The binder covered a largely hydrophobic patch, made of two helices and their neighbouring loops, on a STAS domain-containing protein from Methanosphaera. All structures were models, and effects on binding were predicted from the modelled interfaces, not measured.

Target: MVKELEVVNIIPRILSIGEIAKELFKEINKISDNEIILNFKGVEYMCVSFAQEYGHQKKLSKKKITETNISKENENLLNLSKNLYIY

Starting binder, a 73-residue minibinder: SSKFISANFSDEEIRKIDKKLQKVLLSVANGKASLKDVDKKFESLLKQAADHPDMQDFIKDLFPKVKEKIENQ

This is the structural model for those sequences.
């Protein structure tokens, strides 16, 4: 039904490159649930390249992805960066 | 796969450059950035990233999209 994933249990606490977002979505795509809650508690830093790829991968996903425990700064970065995707 | 930061990069140094890049992007999103100001900030970021080829390449790929967004405002 709904599956919650703690992001820091899957990928590093410093989200420093877009390939990390691709790896996260590879794990999400293995899950049969159609609704995924990504819990960002413990994420120390999110860089522009991760945010861009995350936004792209989220667009491609057929799943409903909801973020929790994400800072306003990182939420704003995700919203901005999906419109500046360079690949 | 999930750890592409090279052993010769510090997370703090990459983080400082990326934070400055985020501030540039935010100023563009808020409609407060001129092309001239963005050009100068971009050149400065490339100099700061001189020892970080992956970050330099990313900044070089990003800059045309940023300029396009300003021009289409």
């Amino acid at each position: 039904m709904v599956k919650e994933l703690e992001v820091v249990n899957i990928i590093p606490r410093i989200l420093s490159i877009g390939e990390i977002a691709k790896e996260l979505f590879k794990e999400i795509n293995k899950i049969s649930d159609n609704e995924i809650i990504l819990n960002f508690k413990g994420v120390e830093y999110m860089c522009v390249s991760f945010a861009q790829e995350y936004g792209h991968q989220k667009k491609l996903s057929k799943k409903k992805i909801t973020e929790t425990n994400i800072s306003k700064e990182n939420e704003n970065l995700l919203n901005l960066s999906k419109n500046l995707y360079i690949y | 796969s999930s750890k592409f930061i090279s052993a010769n990069f510090s997370d703090e140094e990459i983080r400082k450059i990326d934070k400055k890049l985020q501030k540039v992007l935010l100023s563009v999103a808020n409609g407060k950035a001129s092309l001239k100001d963005v050009d100068k900030k971009f050149e400065s970021l490339l100099k700061q990233a001189a020892d970080h080829p992956d970050m330099q390449d990313f900044i070089k790929d990003l800059f045309p999209k940023v300029k396009e967004k300003i021009e289409n405002q």

The binder's helix 1 ran across target Y45, V48 and L77, while helix 3 met target S49, Q52, L84 and I86. All substitutions were in the binder, each mutant being built on and compared with the working design, the best so far.

## F4Y/L62E

Binder F4, in the N-terminal loop, rested on target I17, and L62, in helix 3, grazed target V48, Q52 and I86. The mutant ranked worse and could not be placed reliably. A carboxylate beside hydrophobic residues may have been costly, though the added hydroxyl could also have contributed.

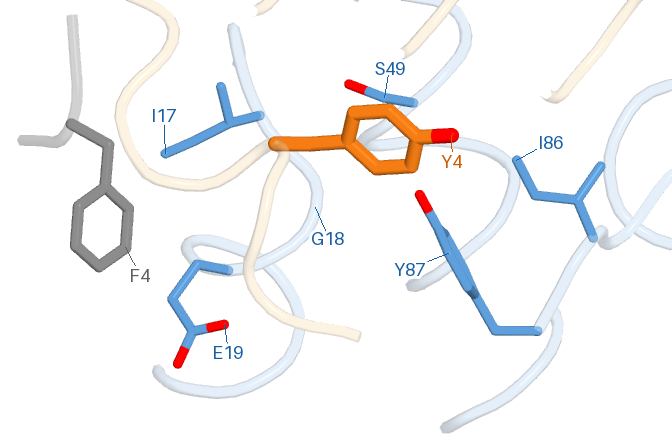
F4Y near target I17, with the mutant laid onto the earlier pose (old side chain gray, new one orange, target residues blue). Only one of the repeated predictions is pictured each time, with dashes for its possible hydrogen bonds; the description keeps to bonds found in a majority of the models.

## S1D/F58Y

Binder S1 had no steady partner, whereas F58, in helix 3, packed against target V48, S49 and Q52. This pair came out behind in the prediction, with no dependable pose. The tyrosine, which altered an interface ring, was the likelier cause.

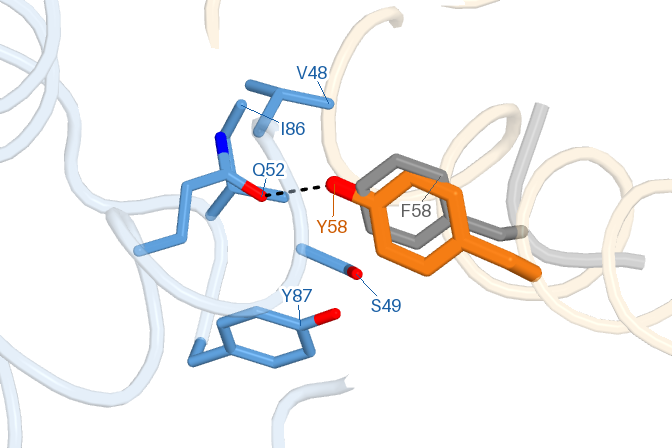
F58Y beside target V48, S49 and Q52.

## S2N/Q22R

Binder S2 made no lasting contact. Q22, in helix 1, hydrogen-bonded to target Y45 and the M46 backbone and lay against V48 and L77. The mutant ranked better and became the working design. R22 kept the M46 bond and L77 packing, gave up the other contacts, and formed a salt bridge with target E73. Since N2 remained unengaged, arginine's reach and charge probably explained the gain.

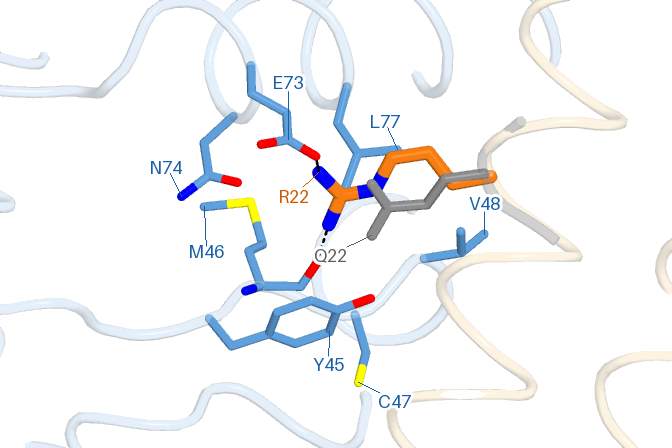
Q22R among target Y45, M46, E73 and L77.

## D18Q/F58Y

Binder D18, in helix 1, packed on target Y45 and C47 and hydrogen-bonded to Y45 and the V48 backbone. F58 sat against target V48, S49 and Q52. The prediction put the mutant behind. In a shifted pose, Q18 only touched C47, while Y58 packed on and hydrogen-bonded to Q52 alone. That new bond apparently did not repay the lost aspartate bonds and ring packing.

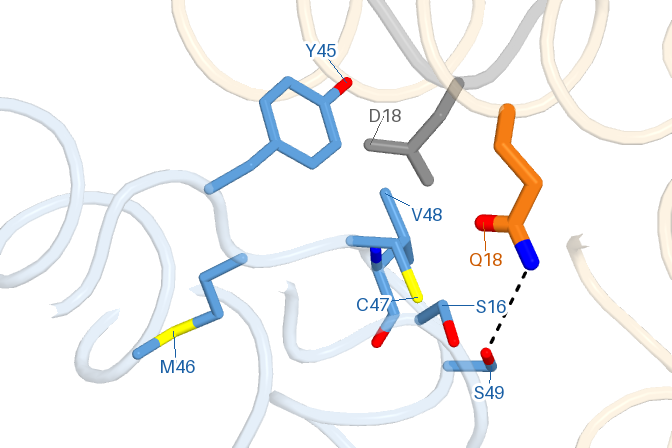
D18Q near target Y45, C47 and V48.

## R15K/L21R

In helix 1, binder R15 formed a salt bridge with target E44 and leaned on Y45, while L21 touched target V48. The mutant ranked far worse, and its placement was uncertain. Lysine preserved the charge at 15, so a long, charged arginine beside V48 seemed the more plausible problem.

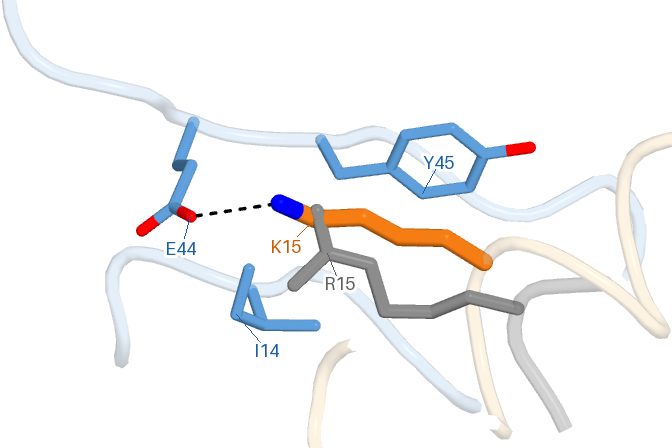
R15K next to target E44 and Y45.

## F9W/L25H

Binder F9 brushed target I14, and L25, also in helix 1, nestled among target V48, L80 and L84. These changes came out behind in the prediction. W9 found no steady partner, and H25 kept V48 and L84 but lost L80. A polar ring probably suited this hydrophobic cluster less well than leucine.

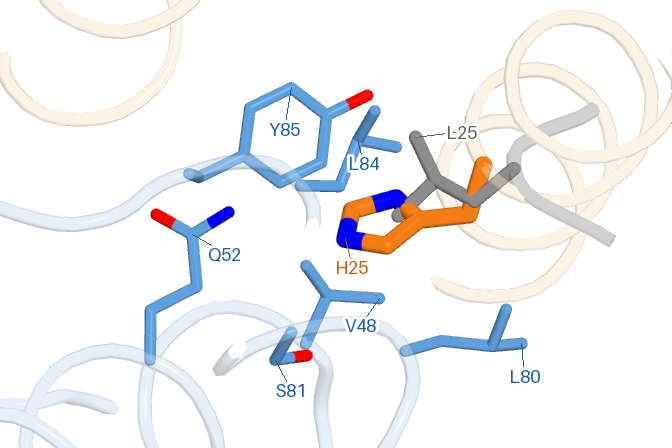
L25H facing target V48, L80 and L84.

## F58I/K65F

Binder F58 covered target V48, S49 and Q52, and K65, further along helix 3, lay against target I86 and Y87. The result ranked far worse, without a trustworthy pose. Isoleucine may have failed to replace the flat ring, or phenylalanine may have crowded the target's tail.

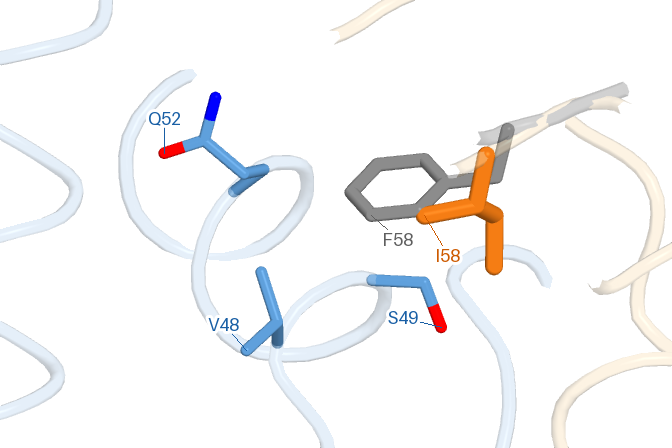
F58I near target V48, S49 and Q52, with the mutant laid onto the earlier pose.

## D18I/K69Y

Binder D18 held target Y45 and the V48 backbone through hydrogen bonds, and K69, in helix 3, touched target L84. The mutant came out far behind in the prediction, and no convincing complex emerged. Isoleucine's side chain cannot hydrogen-bond, so this result and the one with D18Q both suggested that the aspartate mattered.

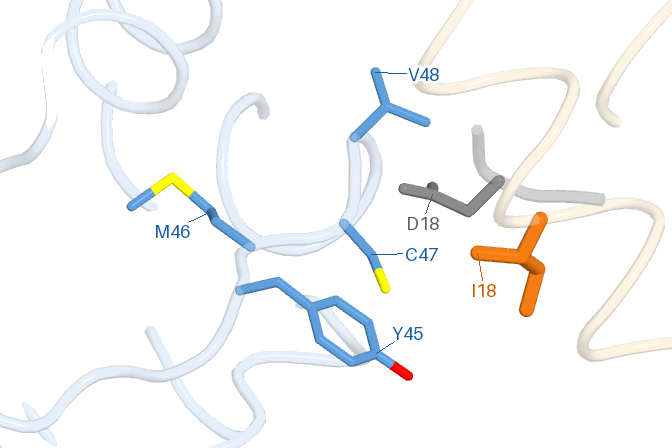
D18I beside target Y45, C47 and V48.

## L25V/F58Y

Binder L25 contacted target V48, L80 and L84, while F58 met V48, S49 and Q52. The pair ranked worse. The pose moved, and the shorter V25 traded L84 for L77. Y58 bonded to Q52 but left V48, and binder D18 lost its bond to the V48 backbone. Every F58Y mutant had fallen behind, pointing to a preference for phenylalanine, although the substitution was never tested alone.

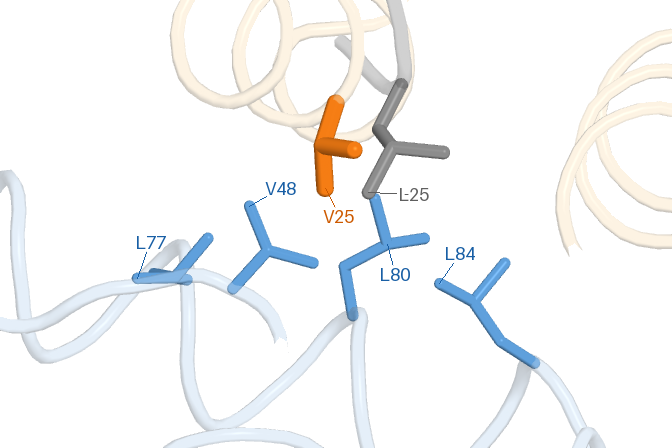
L25V among target V48, L77, L80 and L84.

## R22F/A29W

Binder R22 engaged target E73, L77 and the M46 backbone, while A29, later in helix 1, only skimmed target L80. The prediction left this mutant far behind, with no credible pose. Phenylalanine could supply neither the salt bridge nor the hydrogen bond, and tryptophan may have been too bulky.

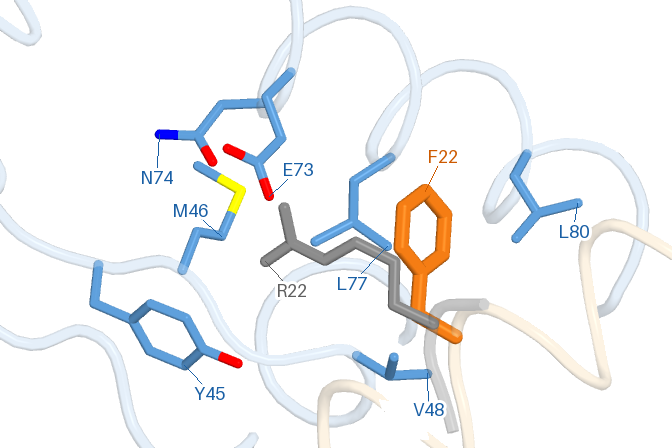
R22F near target M46, E73 and L77.

## L25F/A29L

Binder L25 packed on target V48, L80 and L84, with A29 at the edge of L80. Enlarging both gave a mutant that ranked worse. F25 reached target Q52 and S81 but lost L80, and L29 touched L80, N83 and L84. The broader contacts did not explain the decline, though crowding was possible.

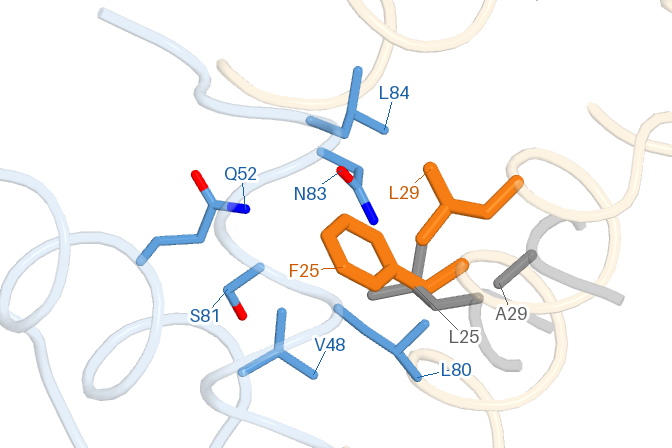
L25F/A29L against target V48, Q52, L80 and L84.

## S10D/K69Y

Binder S10, in helix 1, had no steady target contact, and K69 touched only target L84. The mutant came out far ahead in the prediction and became the working design. D10 stayed unengaged, while Y69 spread over target L80, N83 and L84, a surface that plausibly suited an aromatic ring.

The pose shifted: binder F9 gained target Y45 and C47, and R22 bonded to target N74, while R15 lost E44 and Y45, and L25 lost L84. Tyrosine probably drove the gain, though S10D could have helped. The earlier setback with K69Y now looked attributable to D18I.

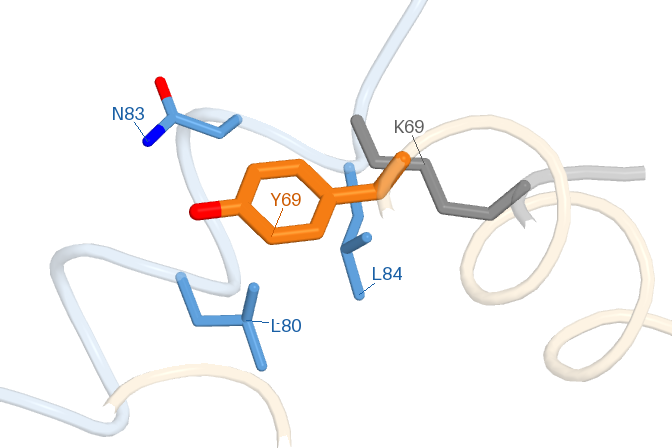
K69Y against target L80, N83 and L84.

## S1N/R22S

Binder S1 was still free of steady contacts, whereas R22 now touched target Y45 and L77 and made polar links to M46, E73 and N74. This mutant ranked far worse and could not be positioned with confidence. Serine was presumably too short to span those partners, and it lacked the charge to pair with E73.

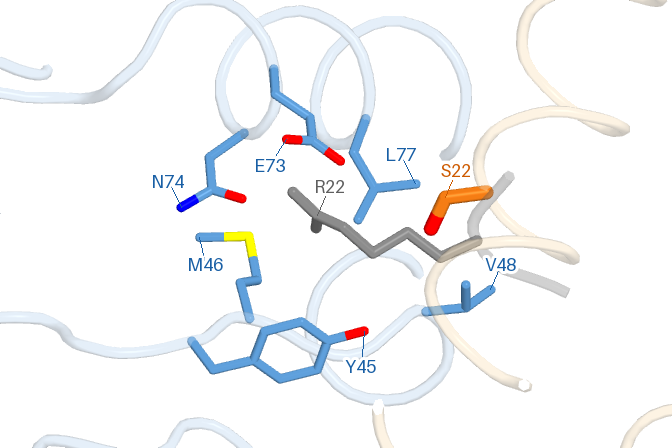
R22S near target M46, E73 and N74.

## N2L/I5T

In the binder's N-terminal loop, N2 grazed target K22 and E53, and I5 rested on target I17. The mutant came out about level in the prediction and was not kept. Neither new residue held a steady contact, suggesting that these positions contributed little.

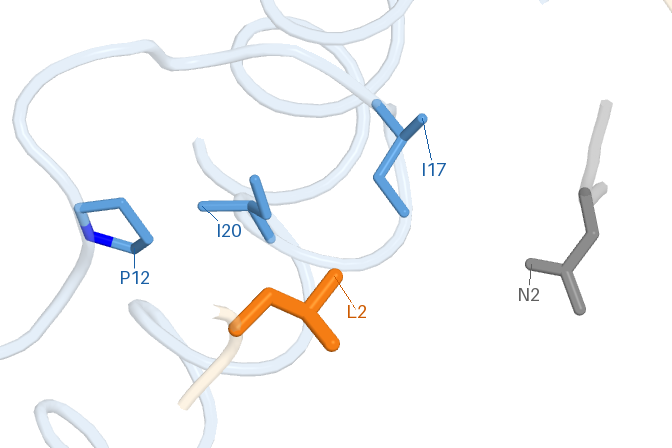
N2L with target P12, I17 and I20, the old binder laid onto the new pose.

## L21Q/E68A

Binder L21 packed on target V48, and E68, in helix 3, lightly met target I86. The ranking hardly changed, and the working design stayed. Q21 only brushed V48, and A68 had no steady partner. Position 21 apparently tolerated a neutral polar side chain, whatever the difficulty with arginine had been.

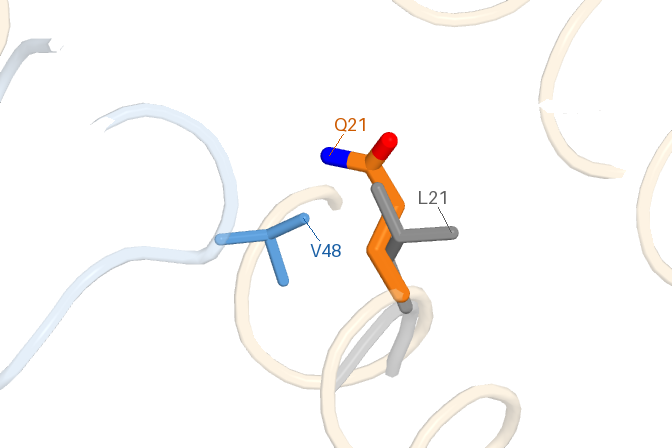
L21Q beside target V48.

## K23R/D61A

Neither binder K23, in helix 1, nor D61, in helix 3, touched the target steadily. The mutant ranked better and was carried forward. R23 remained unengaged, but A61 packed on target I86. Binder F58 also gained I86, and L62 gained L84. Removing a carboxylate probably let helix 3 settle against this hydrophobic loop, though K23R's share was unresolved.

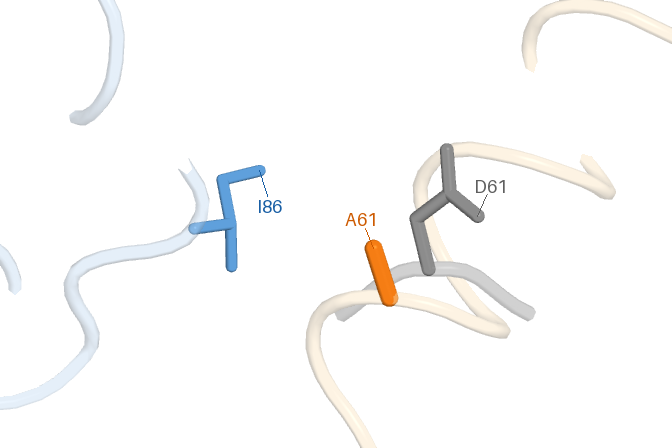
D61A next to target I86.

## What the predictions favored

That last mutant was the best overall. It carried S2N/S10D/Q22R/K23R/D61A/K69Y, ranked far better than the start, and had a confidently predicted interface.

Final binder: SNKFISANFDDEEIRKIDKKLRRVLLSVANGKASLKDVDKKFESLLKQAADHPDMQDFIKALFPKVKEYIENQ

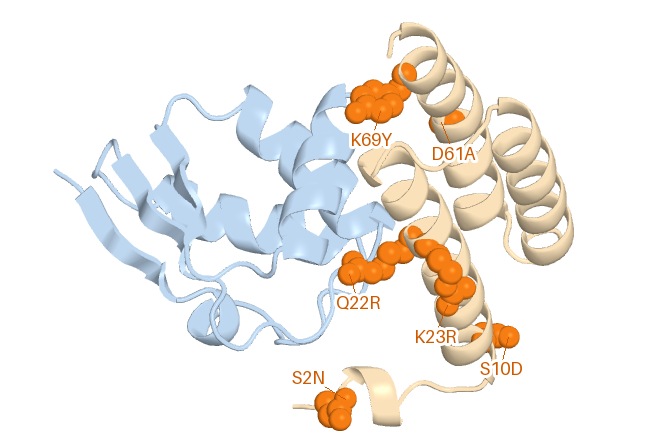
The final complex, with the target pale blue, the binder pale orange and side chains that differ from the start as orange spheres.

The predictions favored two polar anchors on helix 1: aspartate at 18, bonding to target Y45 and the V48 backbone, and arginine at 22, reaching the target's M46 backbone, E73 and N74. Beside them, they favored hydrophobic side chains of matched size: leucine at 25 among target V48, L77, L80 and L84, phenylalanine at 58 over V48, S49 and Q52, alanine at 61 against I86, and tyrosine at 69 on L80 and N83.

Mutants fell behind when they replaced either anchor with the alternatives tried, changed L25 or F58, enlarged A29, or put a charge at 21 or 62. Since substitutions always came in pairs, these preferences remained inferences, but they favored keeping the anchors and covering the hydrophobic patch without adding charge or excess bulk against it.